Client: What is the target, and where is its site?

Consultant: It is a DUF2513 domain-containing protein from Gemella, possibly just one domain. The site is mostly helical, with an adjoining loop, and rich in charged and polar side chains.

Client: Here is the target sequence: MKLNFDLIRELLLECESKSNDSKLSQSEIDVFIRNNDYSLEEVAYHIQRLLEAGFVKGKVEILNGLIVIYRISCITWDGHHFLDTIRSEKVWDTAKKVSKELGIRSLSAFFQIATTTASQMITNYL

And the starting nanobody: DVQLQASGGGSVQAGGSLRLSCVASQNIANVYGAGWYRQVPGSQRERVALIRNGKPKPAGSVEGRFTISRDNAKNSIYLQMNNLKPEDSAVYYCRAIFSYIYWGQGTQVTVSS

Predicted structure:
């Protein structure tokens, strides 16, 4: 399954919108799936990528090809930094464009591009 | 800070039509996603239609009777509601995804038999 950066951003924004420590329970993830017209397979895959990147804490458990546990317990410090970096439309659009041109498919490499873009915009602003 | 203002609700008889409008306080040309949702008291909010990356996706529950669209020149997101049924009675909310998730205030739709 191919990494969907828009789904990554939507998941983090959904967590941030919760007043309770950026938590998404399994039932709240089911609501997110319905409200945004995704599949559980897609969402579980992207939560796994967020866990691997250290951007969230939580769990995804797959038994015999079935997704049986899926939750986000919080956004980490690194996850908040990532979200704030890509919050700007200009940073977001530039990072997606550069990642496509370079064939980048990893979240960590995407974050490096976004960080570089944001740093250049801050320098130009000052 | 984006403000969304939903309007166009009202009372209609079954079989009638309404057009809901959601006006944004800033340019929506680069909105990643937007949608319309409805809620009856005591129930969870239900997706009615969304636009993601310019592609409209109405919910199956509205059976093709509703069309979501947007007009970038007017900073507006519309929901055209046709062949209305009493079960469509609800408060309707618009939602947009910019730098944050923004919700509009609701507009009441009441469909009488």
């Amino acid at each position: 399954m191919k990494l969907n950066f828009d789904l990554i951003r939507e998941l983090l924004l959904e967590c941030e919108s919760k007043s309770n420590d950026s938590k998404l329970s399994q039932s709240e993830i089911d609501v997110f799936i319905r409200n945004n017209d995704y599949s559980l397979e897609e969402v579980a895959y992207h939560i796994q990528r967020l866990l691997e990147a250290g951007f969230v804490k939580g769990k995804v458990e797959i038994l015999n090809g079935l997704i049986v546990i899926y939750r986000i317990s919080c956004i980490t410090w690194d996850g908040h930094h990532f979200l704030d970096t890509i919050r700007s439309e200009k940073v977001w659009d530039t990072a997606k464009k550069v990642s496509k041109e370079l064939g980048i498919r990893s979240l960590s490499a995407f974050f490096q591009i976004a960080t570089t873009t944001a740093s250049q915009m801050i320098t130009n602003y000052l | 800070d984006v403000q969304l203002q939903a309007s166009g609700g009202g009372s209609v008889q079954a079989g009638g039509s309404l057009r809901l409008s959601c006006v944004a306080s800033q340019n929506i040309a680069n909105v990643y996603g937007a949608g319309w949702y409805r809620q009856v008291p005591g129930s969870q909010r239900e997706r009615v239609a969304l636009i993601r990356n310019g592609k409209p996706k109405p919910a199956g529950s509205v059976e093709g009777r509703f069309t979501i669209s947007r007009d970038n020149a007017k900073n507006s997101i519309y929901l055209q509601m046709n062949n209305l049924k009493p079960e469509d009675s609800a408060v309707y909310y618009c939602r947009a995804i910019f730098s944050y998730i923004y919700w509009g205030q609701g507009t009441q739709v009441t469909v009488s038999s």

Consultant: I number each chain sequentially, without an antibody scheme. Every structure and binding effect here is computed, however believable, and none is measured. Each design is compared with the reference, the best so far.

Client: What do Arg52→Tyr and Ile97→Phe do to the nanobody?

Consultant: Predicted affinity falls sharply, and no reliable pose emerges. In the reference, Arg52 in CDR2 forms a salt bridge with target Glu10 and hydrogen bonds to Tyr38 and the Asn36 backbone. Ile97 in CDR3 rests against the same glutamate. Two aromatics may suit this acidic spot poorly.

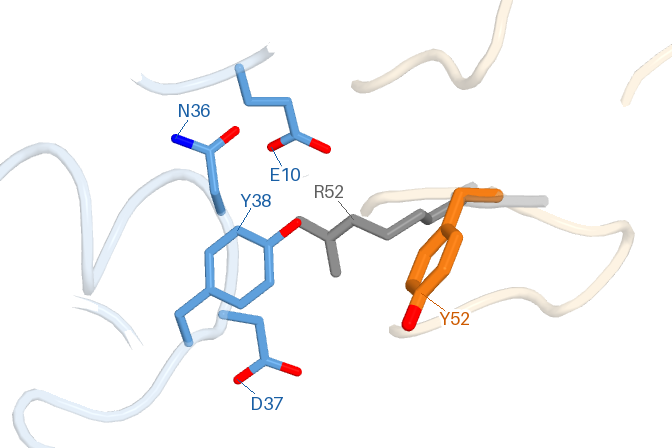
Arg52→Tyr overlaid on the reference pose near target Glu10, Asn36, Asp37 and Tyr38, with the old side chain gray, the new orange and target residues blue. The close-ups each come from a single predicted structure, whose polar contacts are dashed; the text goes by what most predictions agree on, which may be fewer bonds.

Client: And Asn30→Ser with Tyr100→Arg?

Consultant: That is a predicted loss. Serine in CDR1 gives up asparagine's hydrogen bond to target Glu89. Tyr100 in CDR3 lies against target Glu16 and Arg87; arginine pairs with the first but brings like charge near the second, which may cancel the benefit. Framework hydrogen bonds to target Arg34 also disappear.

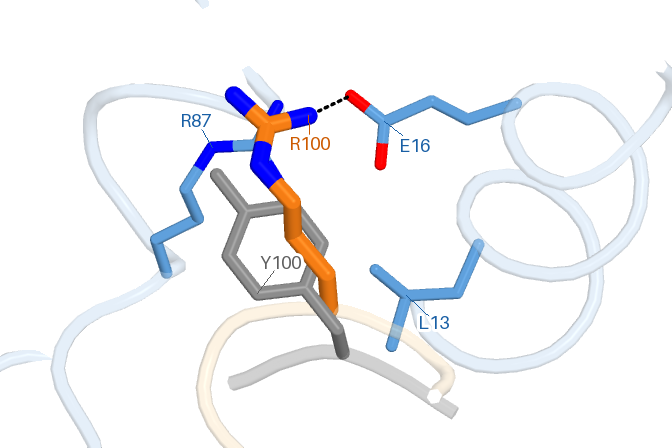
Tyr100→Arg with target Leu13, Glu16 and Arg87.

Client: What about Ser99→Pro and Tyr100→His?

Consultant: Predicted binding is much weaker, with no dependable pose. Ser99 normally hydrogen bonds through its backbone to target Arg87. Proline lacks a backbone NH and could distort CDR3, while histidine offers less surface than tyrosine.

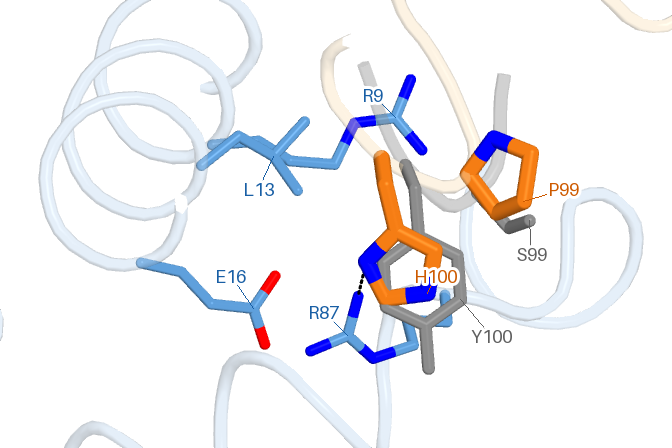
Ser99→Pro and Tyr100→His with target Arg9, Leu13, Glu16 and Arg87.

Client: Suppose we take Asn30→Gly and Tyr100→Val.

Consultant: Predicted affinity falls. Glycine loses the hydrogen bond to target Glu89, and valine only grazes target Glu16 and Arg87, apparently too short to replace the ring.

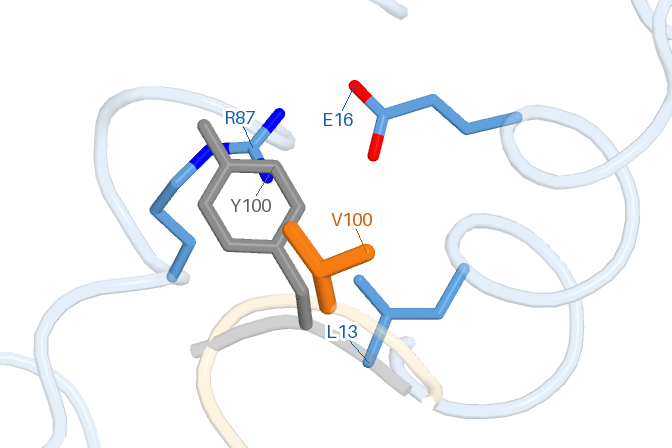
Tyr100→Val with target Leu13, Glu16 and Arg87.

Client: How does Ile97→Arg with Tyr100→Asp fare?

Consultant: It gives a large predicted loss and an uncertain pose. Arginine near target Glu10 sounds complementary, but may not fit isoleucine's space. Aspartate removes the ring and could repel target Glu16.

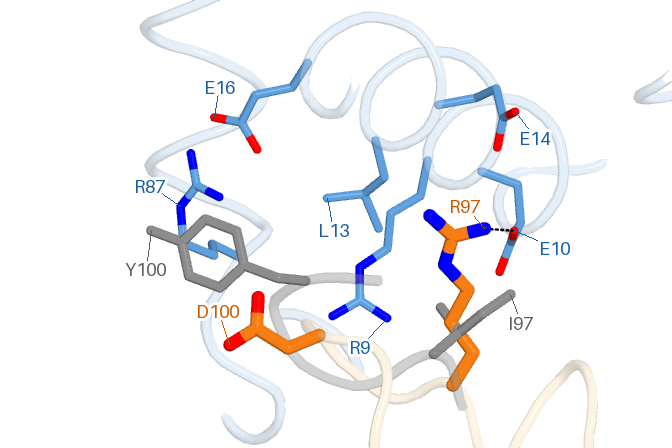
Ile97→Arg and Tyr100→Asp with target Arg9, Glu10, Leu13, Glu14, Glu16 and Arg87.

Client: What happens with Tyr32→Phe and Tyr100→Trp?

Consultant: Predicted affinity drops steeply, leaving no trustworthy pose. Tyr32 in CDR1 sits against target Asp6 and Glu10 and hydrogen bonds to the latter, which phenylalanine's ring cannot do. Tryptophan may also be too bulky at 100.

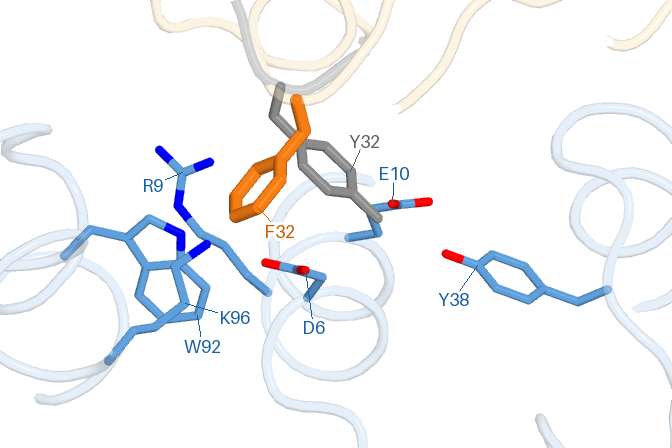
Tyr32→Phe overlaid on the reference pose near target Asp6, Arg9, Glu10 and Tyr38.

Client: And Asn53→Gly with Ile97→Lys?

Consultant: Again predicted binding is far weaker, and the placement is unreliable. Asn53 in CDR2 only brushes target Asp6, so glycine removes little contact, though it could loosen the loop. Lysine, like arginine, may fit poorly where compact isoleucine meets target Glu10.

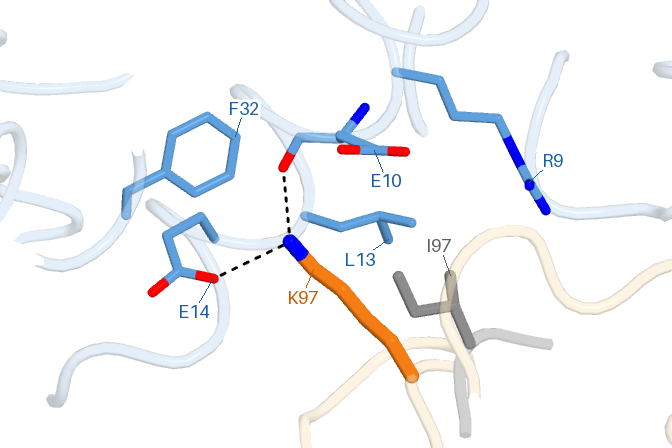
Ile97→Lys with target Arg9, Glu10, Leu13, Glu14 and Phe32.

Client: What of Asn30→Gly with Arg95→Phe?

Consultant: The predicted loss is large, without a credible pose. Arg95 in CDR3 hydrogen bonds to target Asn36, and phenylalanine has no side-chain donor. Gly30 still allows a pose when paired with Val100, so I suspect position 95 more.

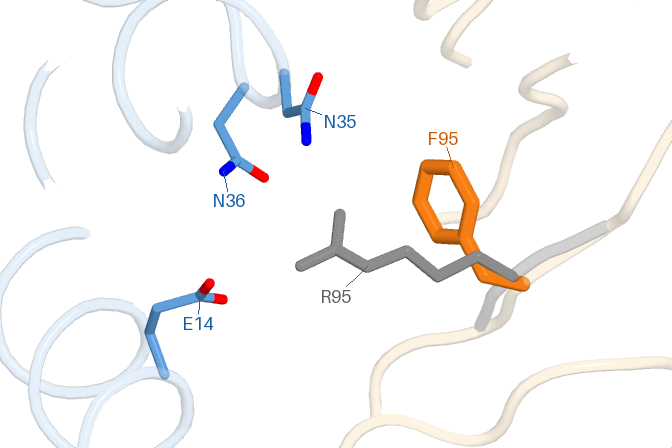
Arg95→Phe overlaid on the reference pose near target Glu14, Asn35 and Asn36.

Client: How about Asn30→Glu and Lys57→Phe?

Consultant: Predicted affinity rises, and this design becomes the reference. Lys57 in CDR2 hardly reaches target Asp37, whereas phenylalanine settles against it. Glu30 loses the hydrogen bond to target Glu89, and Ile97 eases off target Glu10, but framework Arg47 gains a bond to the target's Asn35 backbone. The ring's added surface may help, though neither change is isolated.

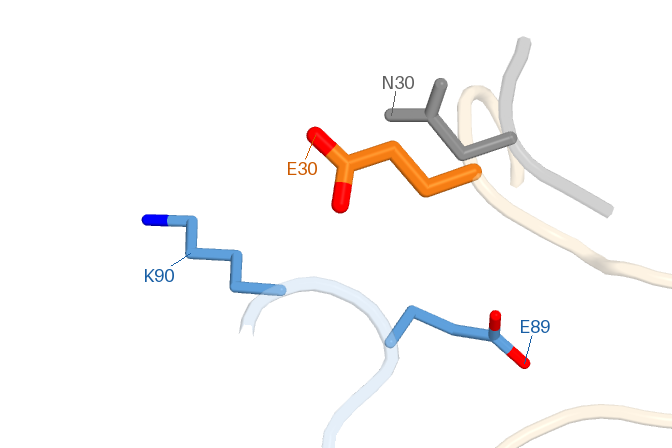
Asn30→Glu with target Glu89 and Lys90.

Client: From there, what do Glu30→Ser and Phe98→Arg do?

Consultant: They bring a predicted gain, and both carry forward. In the reference, Phe98 in CDR3 only skims the target. Arg98 lies against target Glu89 and makes a backbone hydrogen bond to target Arg9. Ser30 also contacts that glutamate, although Arg47's new bond goes. Removing a negative charge and adding a positive one plausibly suits this acidic neighbor.

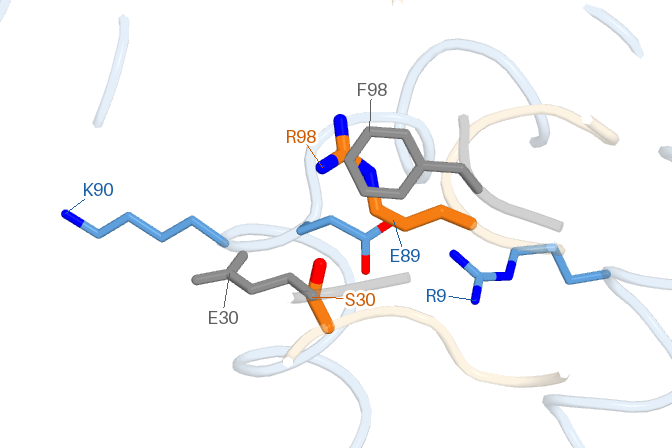
Phe98→Arg and Glu30→Ser with target Arg9, Glu89 and Lys90.

Client: What about Ser99→Ile and Tyr100→Asn?

Consultant: Predicted binding weakens greatly, and no firm pose remains. Ser99 now makes backbone hydrogen bonds to target Arg87 and Glu89. Branched isoleucine may disturb that arrangement, while asparagine cannot cover the arginine as tyrosine does.

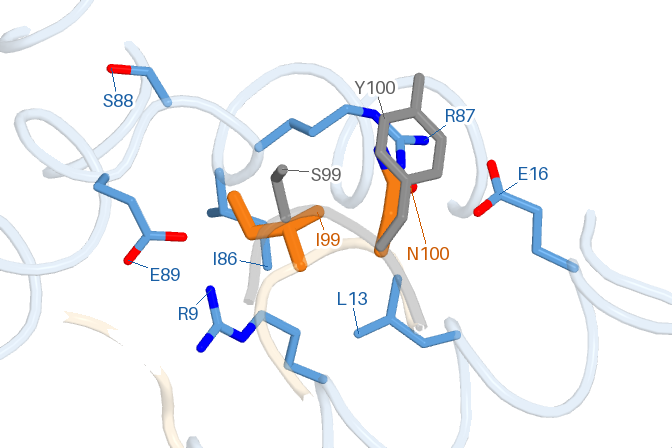
Ser99→Ile and Tyr100→Asn overlaid on the reference pose near target Glu16, Arg87, Ser88 and Glu89.

Client: And Arg95→Tyr with Arg98→Gln?

Consultant: Predicted affinity falls a long way, with the pose unresolved. The arginines engage target Asn36 and Glu89 respectively. Both replacements can hydrogen bond, so charge or reach may be what is missing.

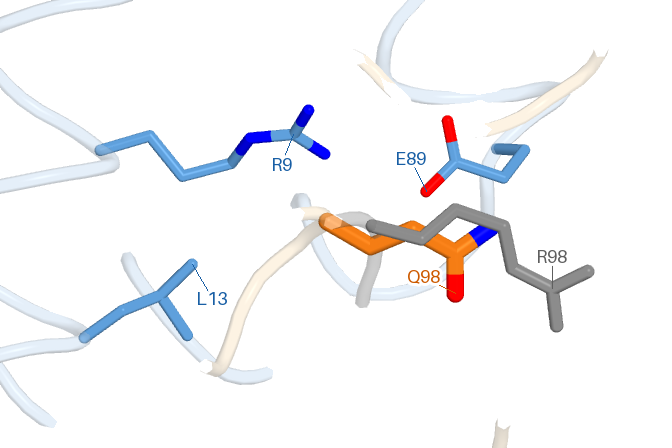
Arg98→Gln overlaid on the reference pose near target Arg9, Leu13 and Glu89.

Client: What comes of Ile97→Phe and Arg98→Phe?

Consultant: A large predicted loss, with no convincing pose. The positive charge beside target Glu89 goes, but earlier references accommodate Phe98, so crowding by Phe97 near target Glu10 seems the likelier problem.

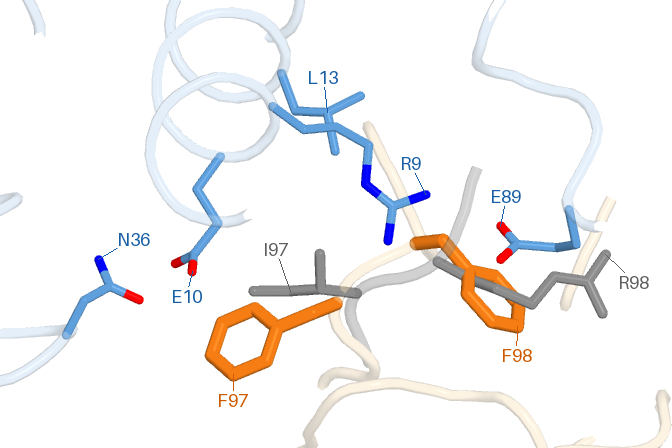
Ile97→Phe and Arg98→Phe overlaid on the reference pose near target Arg9, Glu10, Leu13, Asn36 and Glu89.

Client: How do Ser99→Glu and Tyr100→Phe compare?

Consultant: Predicted binding is much weaker. Glu99 keeps the backbone bond to target Arg87 but loses the one to Glu89, perhaps through charge repulsion. Phe100 still lies against target Arg87 and also reaches Glu16. These modest shifts don't explain so large a drop.

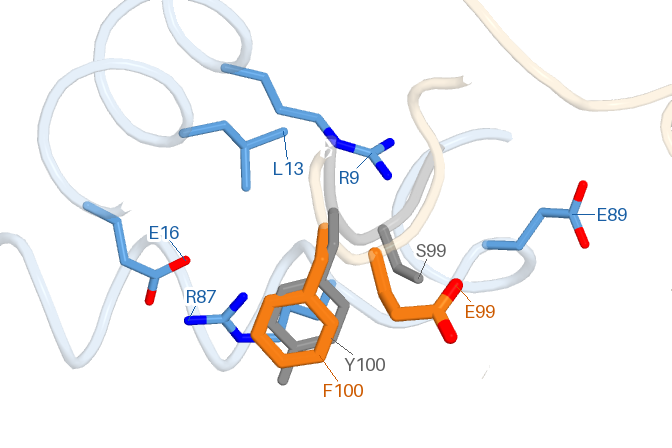
Ser99→Glu and Tyr100→Phe with target Arg9, Leu13, Glu16, Arg87 and Glu89.

Client: What about Leu50→His and Phe57→Gly?

Consultant: Predicted affinity falls heavily, and the pose is doubtful. These CDR2 residues cover target Asn36 and Asp37 respectively. Glycine removes the ring altogether, and polar histidine may fit less snugly than leucine.

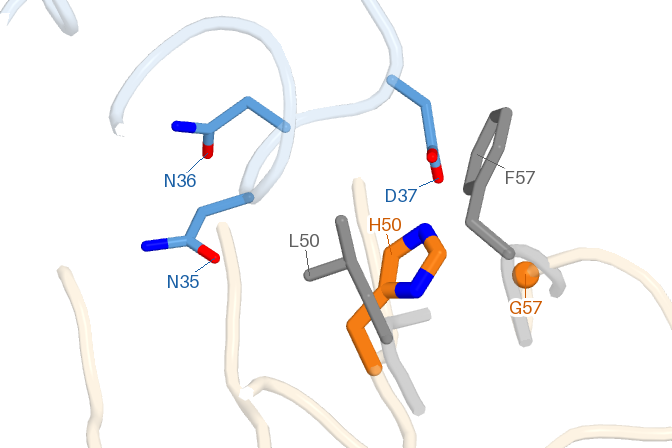
Leu50→His and Phe57→Gly with target Asn35, Asn36 and Asp37.

Client: And Leu50→Trp with Arg95→Leu?

Consultant: The result is a large predicted loss with no settled pose. Both original residues meet target Asn36. Tryptophan could crowd it, while leucine cannot supply arginine's hydrogen bond.

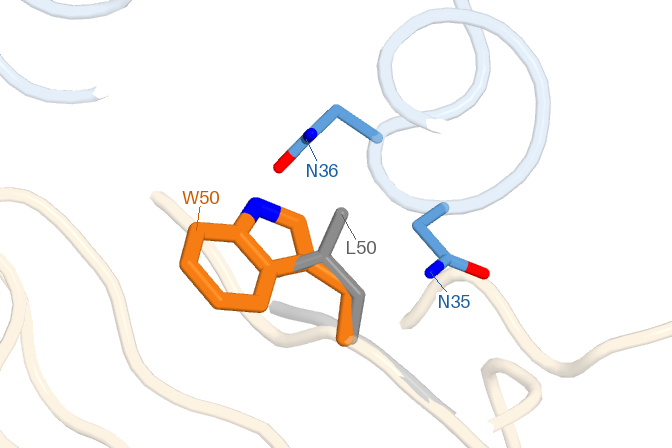
Leu50→Trp overlaid on the reference pose near target Asn35 and Asn36.

Client: What do Gly33→Asn and Pro56→Leu do?

Consultant: Predicted binding is stronger, making this the reference. Gly33 in CDR1 has no lasting target contact, but asparagine's amide hydrogen bonds to target Glu10. The binder's Asn53 also gains a bond to target Asp6, while Ser30 leaves target Glu89. Position 56 in CDR2 makes no steady contact either way, though leucine could reshape the loop, so the credit stays shared.

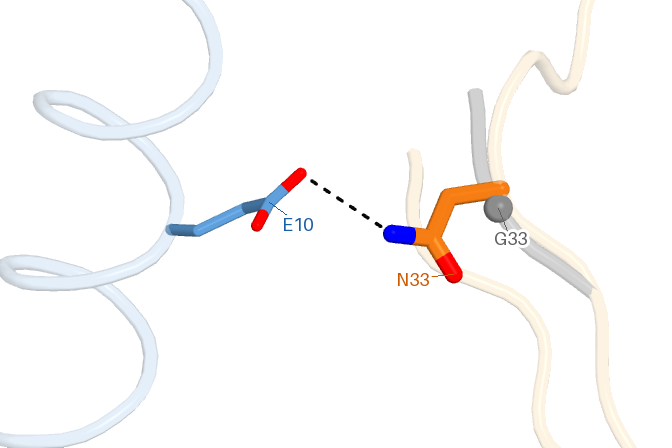
Gly33→Asn with target Glu10.

Client: And Phe57→Leu with Tyr100→Ile?

Consultant: Predicted affinity falls. Leucine still contacts target Asp37, but isoleucine scarcely meets target Arg87, and Arg98 loses its contact with target Glu89. As with valine, a branched side chain seems a poor substitute for tyrosine.

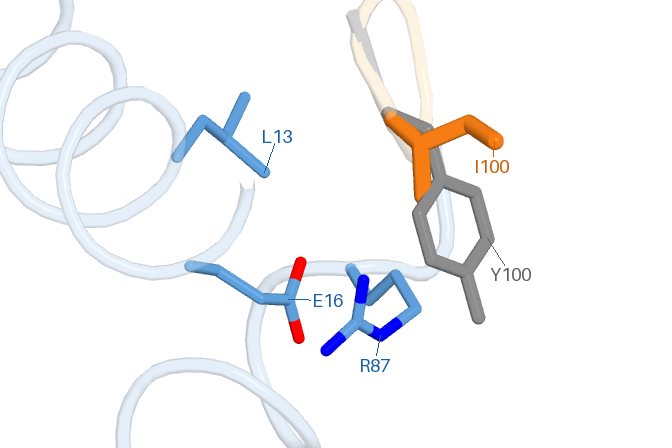
Tyr100→Ile with target Leu13, Glu16 and Arg87.

Client: Which design is best overall?

Consultant: The one combining Asn30→Ser, Gly33→Asn, Pro56→Leu, Lys57→Phe and Phe98→Arg. Its predicted binding is far stronger than the start's, and its interface is modelled with confidence.

Its sequence is: DVQLQASGGGSVQAGGSLRLSCVASQNIASVYNAGWYRQVPGSQRERVALIRNGKLFPAGSVEGRFTISRDNAKNSIYLQMNNLKPEDSAVYYCRAIRSYIYWGQGTQVTVSS

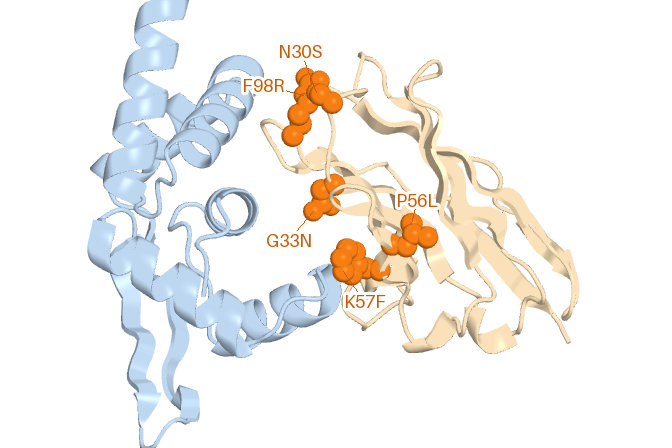
The final complex, target pale blue and binder pale orange, with side chains that differ from the start as orange spheres.

Client: So what does this target want from a binder?

Consultant: The predictions favor hydrogen-bond donors facing target Asp6 and Glu10, supplied by the binder's Tyr32, Asn33 and Asn53. Along the target's stretch from Arg34 to Tyr38, they favor polar contacts from binder Tyr37, Arg47, Arg52 and Arg95, including Arg47's salt bridge to target Asp37, with Leu50 and Phe57 adding nonpolar surface. In CDR3, they favor Arg98 beside target Glu89, small Ser99 and aromatic Tyr100 against target Arg87, and Ile101 on target Leu13.

They disfavor rings or long charged side chains at binder position 97, losing arginine at 52 or 95, and replacing Leu50, Ser99 or Tyr100. Because every change comes paired with another, these preferences remain inferences about individual positions.